The starting design is a 69-residue minibinder of three helices, set against the GIY-YIG domain of UvrABC system protein C from Pseudomonas paraeruginosa. Every structure and outcome described here comes from a prediction, and none from an experiment.

Target sequence: NRPGVYRMFDADAKLLYVGKAKSLKKRLASYFRKSGLAPKTAALVVRIAQVETTITANETEALLLEQTLIKEWRPPYNI

Starting binder sequence: MSAMERIKAKAKRIAELLKEGDESNDEEIERLIDEIFSEAEKNGIDEAETFVIAFEIIAKVLSEDEENQ

Co-folded model of the target and the binder:
Amino acid sequence: NRPGVYRMFDADAKLLYVGKAKSLKKRLASYFRKSGLAPKTAALVVRIAQVETTITANETEALLLEQTLIKEWRPPYNI
Amino acid sequence: MSAMERIKAKAKRIAELLKEGDESNDEEIERLIDEIFSEAEKNGIDEAETFVIAFEIIAKVLSEDEENQ
Repeated sequence: NRPGVYRMFDADAKLLYVGKAKSLKKRLASYFRKSGLAPKTAALVVRIAQVETTITANETEALLLEQTLIKEWRPPYNI
Repeated sequence: MSAMERIKAKAKRIAELLKEGDESNDEEIERLIDEIFSEAEKNGIDEAETFVIAFEIIAKVLSEDEENQ
């Protein structure tokens, strides 16, 4: 279990969403373990063409990186 | 079949179960997710790489549903 940040891009390499996770396994489960995707999640998932991850040394670094990426890029699926 | 191919097959299975929309599949989906990461660990595939591979396959299969009739 290593903390990190994940970025989701569409087919044009546009950044759609930034998230952080303490455990990427549990994060994947939280997206998909429930049957049926909520409409908002489904709209995001069908646009995703590429996912990238950055492992950080700790949860604090993951939080700071996530905040920096959100402020700089203003991804449309992050509020 | 390689470990990578087995992982991809499980991710596709997860996507197929998600399309069914049946809550009775939630336990199998969780088990398949556990198996993906266990298989990856046994074969030296990094957890972050495993997340990317599984997520991208699930997203691809879910988006392809419209094309396959």

The binder's third helix lays Phe51 and Phe55 on a largely hydrophobic target surface that includes Leu24, Leu28, Phe32 and Val51. Its second helix rests against target Lys25, Leu28 and Ala29 and reaches the loop at target Lys34. From the first helix, Leu18 meets target Phe32.

What does A59F do in the third helix? The design is predicted to bind far more weakly. Binder Ala59 only grazes target Val45 and Ile48, and with phenylalanine no reliable placement emerges. There is probably too little room for a ring.

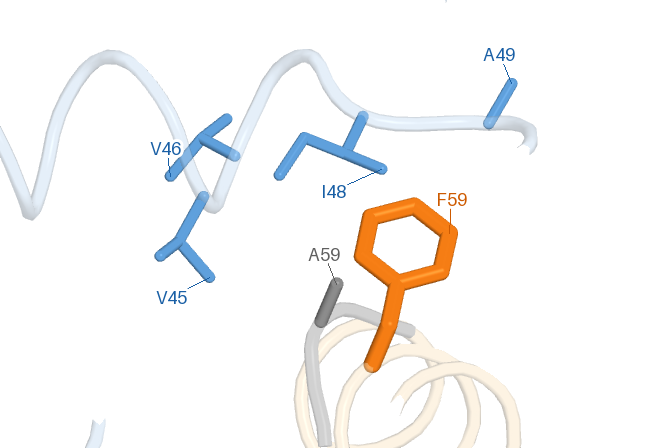
A59F near target Val45, Val46 and Ile48, with the old side chain gray, the new one orange and target residues blue. Only one of the repeated predictions is pictured each time, with dashes for its possible hydrogen bonds; the text follows the consensus of the predictions, so the two can differ.

How does the starting design respond to D34E+F51V? The predicted effect is strongly negative. Binder Asp34 forms a salt bridge with target Lys25, while Phe51 sits among target Tyr6, Leu24, Arg27 and Leu28. The variant has no dependable arrangement on the target. Valine plausibly leaves that site underfilled, though the two replacements cannot be separated.

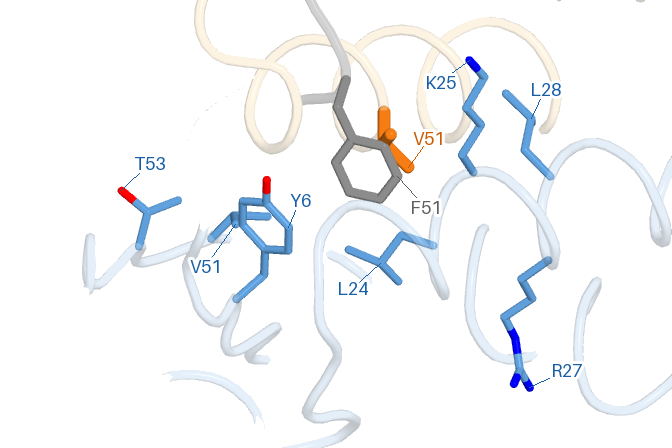
F51V among target Tyr6, Leu24, Arg27 and Leu28.

What follows from D26W in the second helix? It is heavily disfavored by the calculation. Binder Asp26 lies against target Lys34 and hydrogen-bonds to the backbone of target Ser35. With tryptophan the complex becomes uncertain, perhaps because the bulky ring cannot accept that bond.

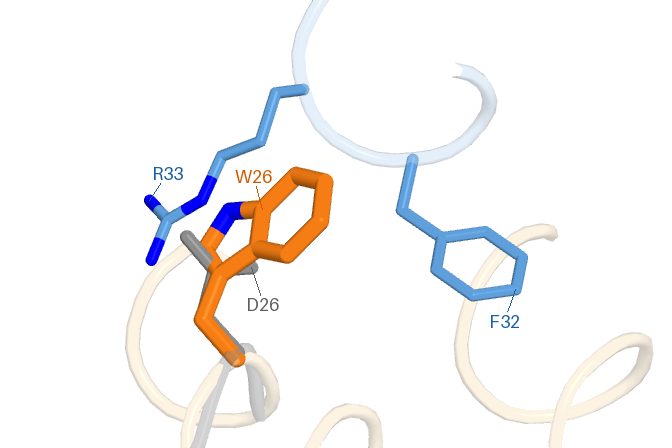
D26W near target Phe32 and Arg33, with the old binder laid onto the new pose.

What happens with A48M in the third helix? This variant is predicted to bind better and becomes the best design so far. Alanine touches only target Thr53, whereas methionine also reaches target Ala21, Leu24 and Ile55. The added nonpolar contact seems to outweigh the loss of binder Glu47's hydrogen bonds to the target backbone, although Asp26 also gains loop contacts.

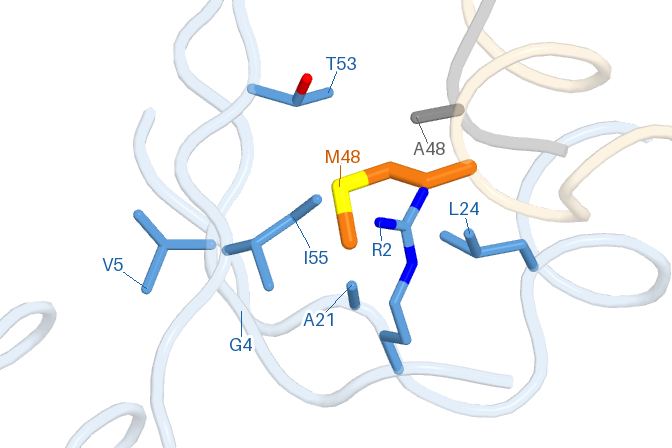
A48M beside target Ala21, Leu24, Thr53 and Ile55.

With Met48 in place, does E66V matter? Predicted binding is about the same, so it is not kept. Binder Glu66, late in the third helix, has no lasting partner, and valine merely brushes target Val46, probably burying too little surface to count.

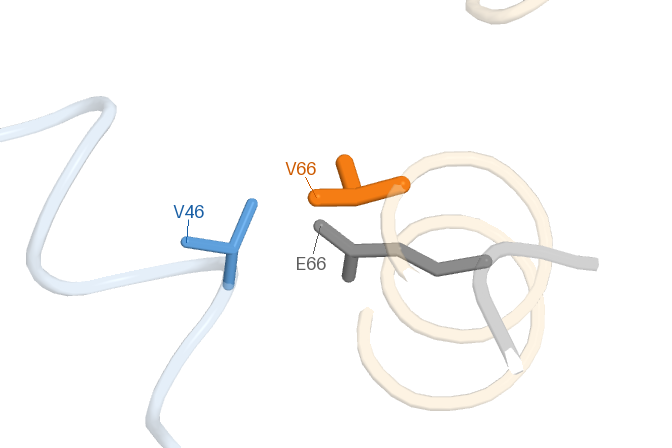
E66V near target Val46.

How does F37Y fare in the second helix? It is predicted to bind worse. Binder Phe37 covers target Leu24, Lys25 and Leu28, but tyrosine keeps only the lysine. Its hydroxyl may be costly to bury beside leucines, and new contacts elsewhere apparently do not compensate.

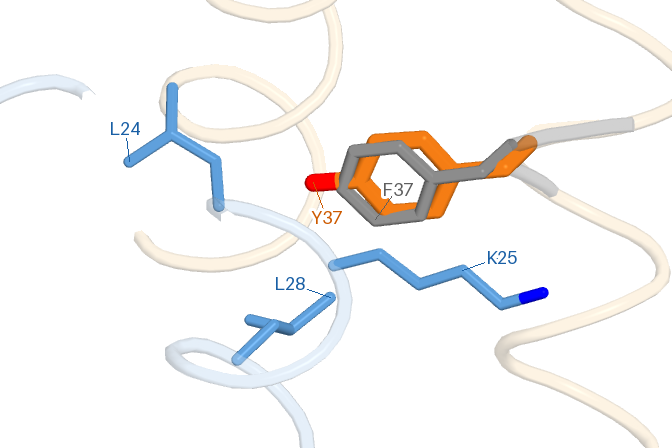
F37Y beside target Leu24, Lys25 and Leu28.

What comes of M48A+V52N? The pair is predicted to bind more tightly and is carried forward. Binder Ala48 retains target Thr53 and Ile55 but gives up Ala21 and Leu24. Where binder Val52 simply touched target Val51, asparagine hydrogen-bonds to the backbone of target Val51 and Thr53 and to the Thr53 side chain. An exposed strand edge offers polar groups that an amide can satisfy and valine cannot. Since position 48 is alanine again, V52N alone accounts for the gain over the start; methionine alongside it is untested.

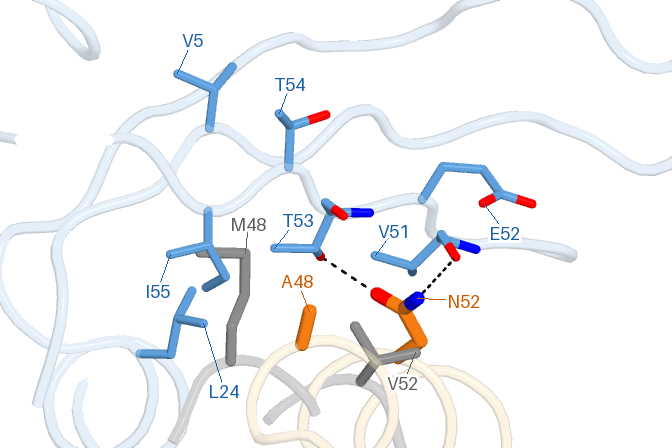
M48A+V52N along target Val51, Glu52, Thr53 and Ile55.

What is the effect of F55Y on this design? Binding is predicted to be much worse. Binder Phe55 nestles among target Met8, Leu28, Tyr31, Phe32, Ile48 and Val51, and the tyrosine variant cannot be placed with confidence. This greasy pocket likely offers a hydroxyl neither space nor a partner.

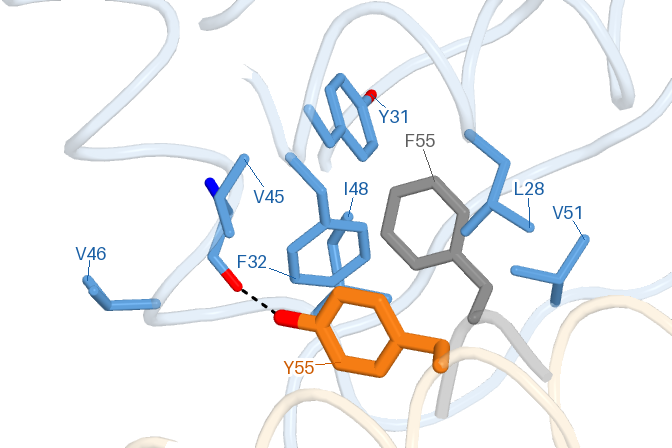
F55Y among target Leu28, Tyr31, Phe32, Ile48 and Val51.

Where does L18V, in the first helix, lead? It is favored by the calculation and joins the best design so far. Both side chains touch target Phe32. Elsewhere, binder Glu30 gains contact with target Arg33, and binder Ala59 with target Ile48. A shorter side chain may let the helices settle differently, but the contact at position 18 does not itself explain the gain.

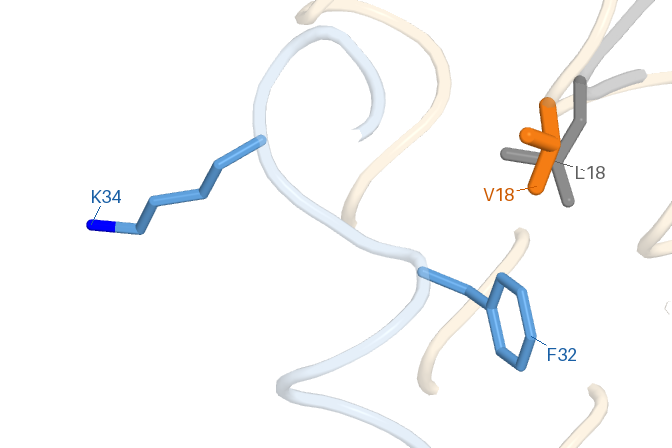
L18V near target Phe32 and Lys34.

What does a round with E23D+S63A yield? The predicted effect is neutral, and neither is kept. Binder Asp23 turns a simple contact with target Lys34 into a salt bridge, and Ala63 meets target Val46 as serine did. Binder Glu30 loses its salt bridge to target Arg33, so the changes may cancel.

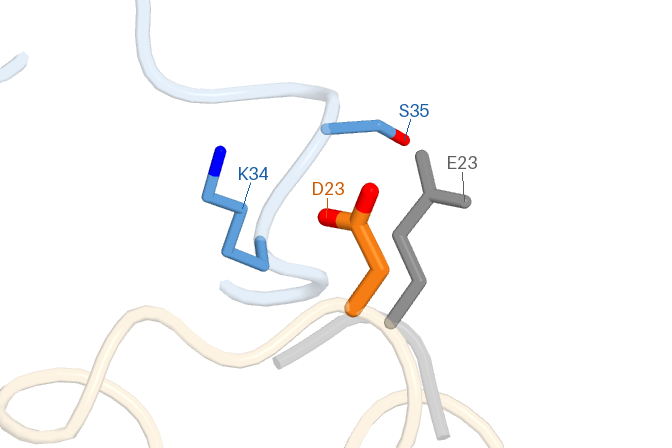
E23D beside target Lys34 and Ser35.

How does F37W+E56Q compare? It is predicted to bind about equally well and is set aside. Binder Trp37 keeps target Lys25 and Leu28 and adds Leu24, so unlike tyrosine it stays on the leucines. Binder Gln56 preserves glutamate's hydrogen bond to the backbone of target Val51, which suggests that the charge is dispensable.

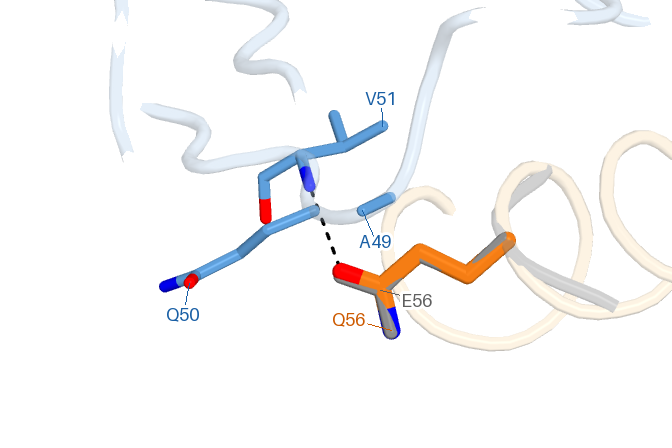
E56Q beside target Ala49, Gln50 and Val51.

And I33V+N52D? The calculation shows no clear preference, leaving the best design so far unchanged. Binder Val33 holds isoleucine's contacts with target Leu28 and Ala29 and adds Lys25. Binder Asp52 still hydrogen-bonds to target Thr53 but no longer to the Val51 backbone, as might be expected of a side chain that lacks the amide's donor.

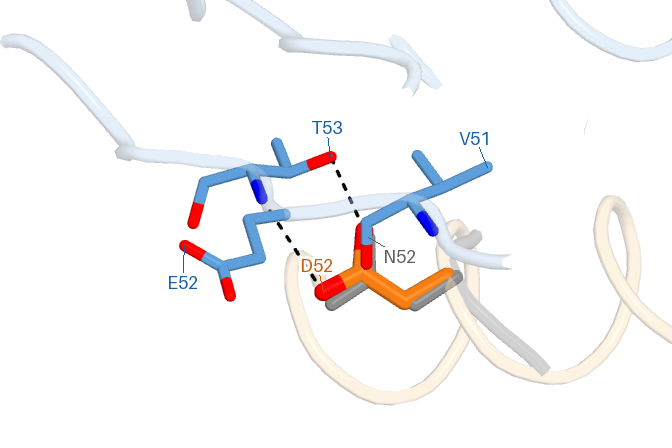
N52D along target Val51, Glu52 and Thr53.

What if the pairing is E47D+N52D? Predicted binding again hardly moves, and the pair is dropped. The shorter binder Asp47 still hydrogen-bonds with target Asn1 and Arg2 but no longer reaches Leu24. Asp52 repeats its bonds to target Thr53, so aspartate appears tolerated in both pairings.

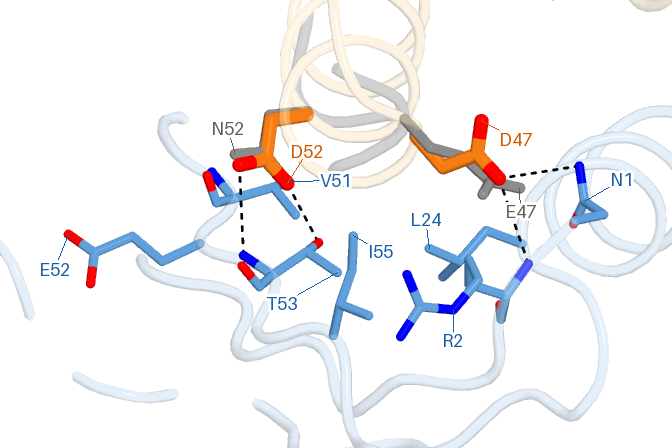
E47D+N52D with target Asn1, Arg2, Leu24, Val51 and Thr53.

What does N52S do on its own? It is neither favored nor disfavored by the calculation, so asparagine stays. Serine loses contact with target Glu52 but maintains the hydrogen bonds to target Val51 and Thr53. Bonding to Thr53 is common to asparagine, aspartate and serine, and may be what valine lacked.

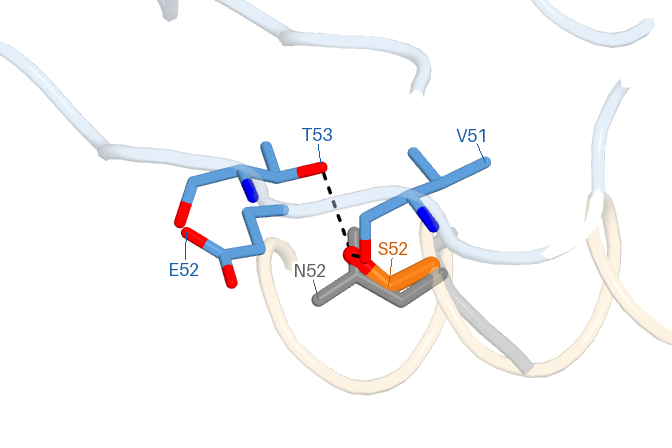
N52S along target Val51, Glu52 and Thr53.

Does E39V, in the second helix, alter anything? The predicted effect is negligible, and it is not adopted. Neither side chain has a steady partner on the target, which probably explains the indifference, despite some rearranged contacts at the target's Lys34 and Ser35.

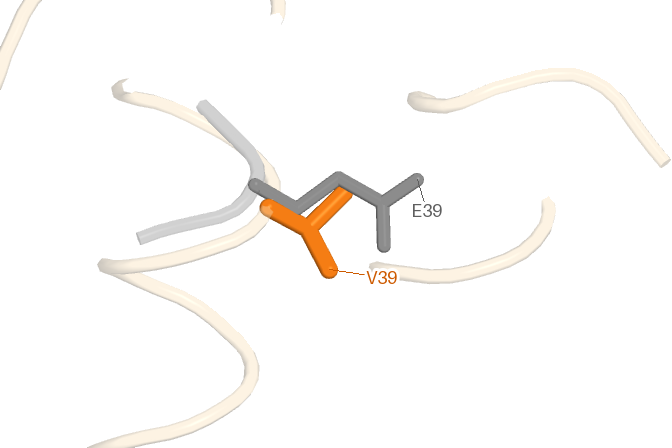
E39V, with no target residue close enough to be drawn.

What results from E23A+F51M? The design is predicted to bind far more weakly. Binder Glu23 had touched target Lys34, and Phe51 had filled the site around target Tyr6, Leu24 and Leu28; now no trustworthy complex emerges. Both rounds that replace Phe51 fare badly, which points to a need for its ring, though neither isolates it.

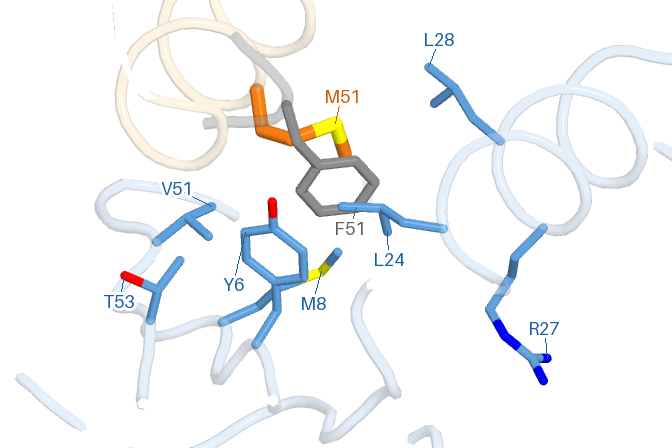
F51M among target Tyr6, Leu24, Arg27, Leu28 and Val51.

How does E30D fare in the second helix? Predicted binding is essentially unchanged, and glutamate remains. Binder Glu30 forms a salt bridge with target Arg33, whereas the shorter aspartate only skims target Ala29 and Arg33. That bridge seems to contribute little, as is common for ion pairs exposed to water.

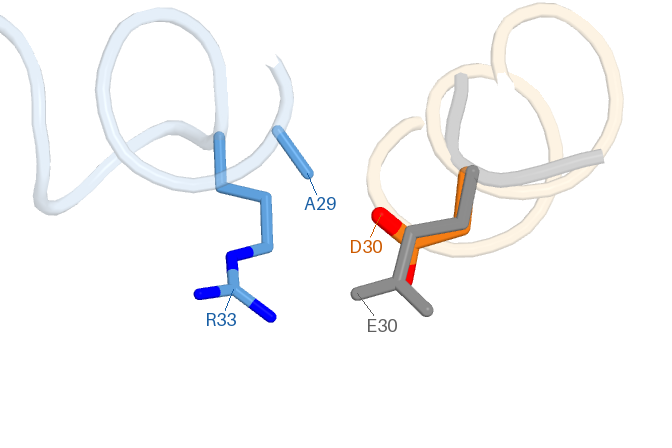
E30D near target Ala29 and Arg33.

The best design overall carries L18V+V52N. It is predicted to bind far better than the start, with a confidently modelled interface.

Final binder sequence: MSAMERIKAKAKRIAELVKEGDESNDEEIERLIDEIFSEAEKNGIDEAETFNIAFEIIAKVLSEDEENQ

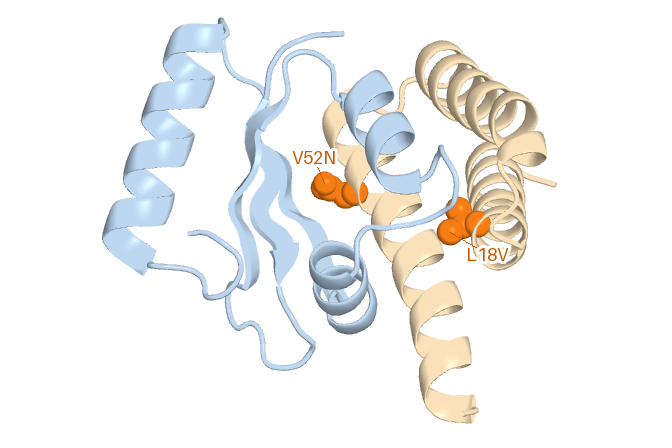
The final complex, with the target pale blue, the binder pale orange and the side chains from L18V+V52N as orange spheres.

For this target, the predictions favor a hydrophobic center with polar bonds along its edge. Binder Phe51 and Phe55 fill the surface around target Leu28, supported at position 37 by a ring that stays on the target's leucines, either phenylalanine or apparently tryptophan. Binder position 52 is best given a compact polar side chain that can hydrogen-bond to the target strand at Thr53. Valine is preferred to leucine at binder position 18, beside target Phe32.

The predictions argue against tyrosine at binder positions 37 and 55, against large rings in place of Ala59 or Asp26, and probably against giving up Phe51. The replacements tried at peripheral binder positions 30, 39 and 66 make little difference to predicted binding.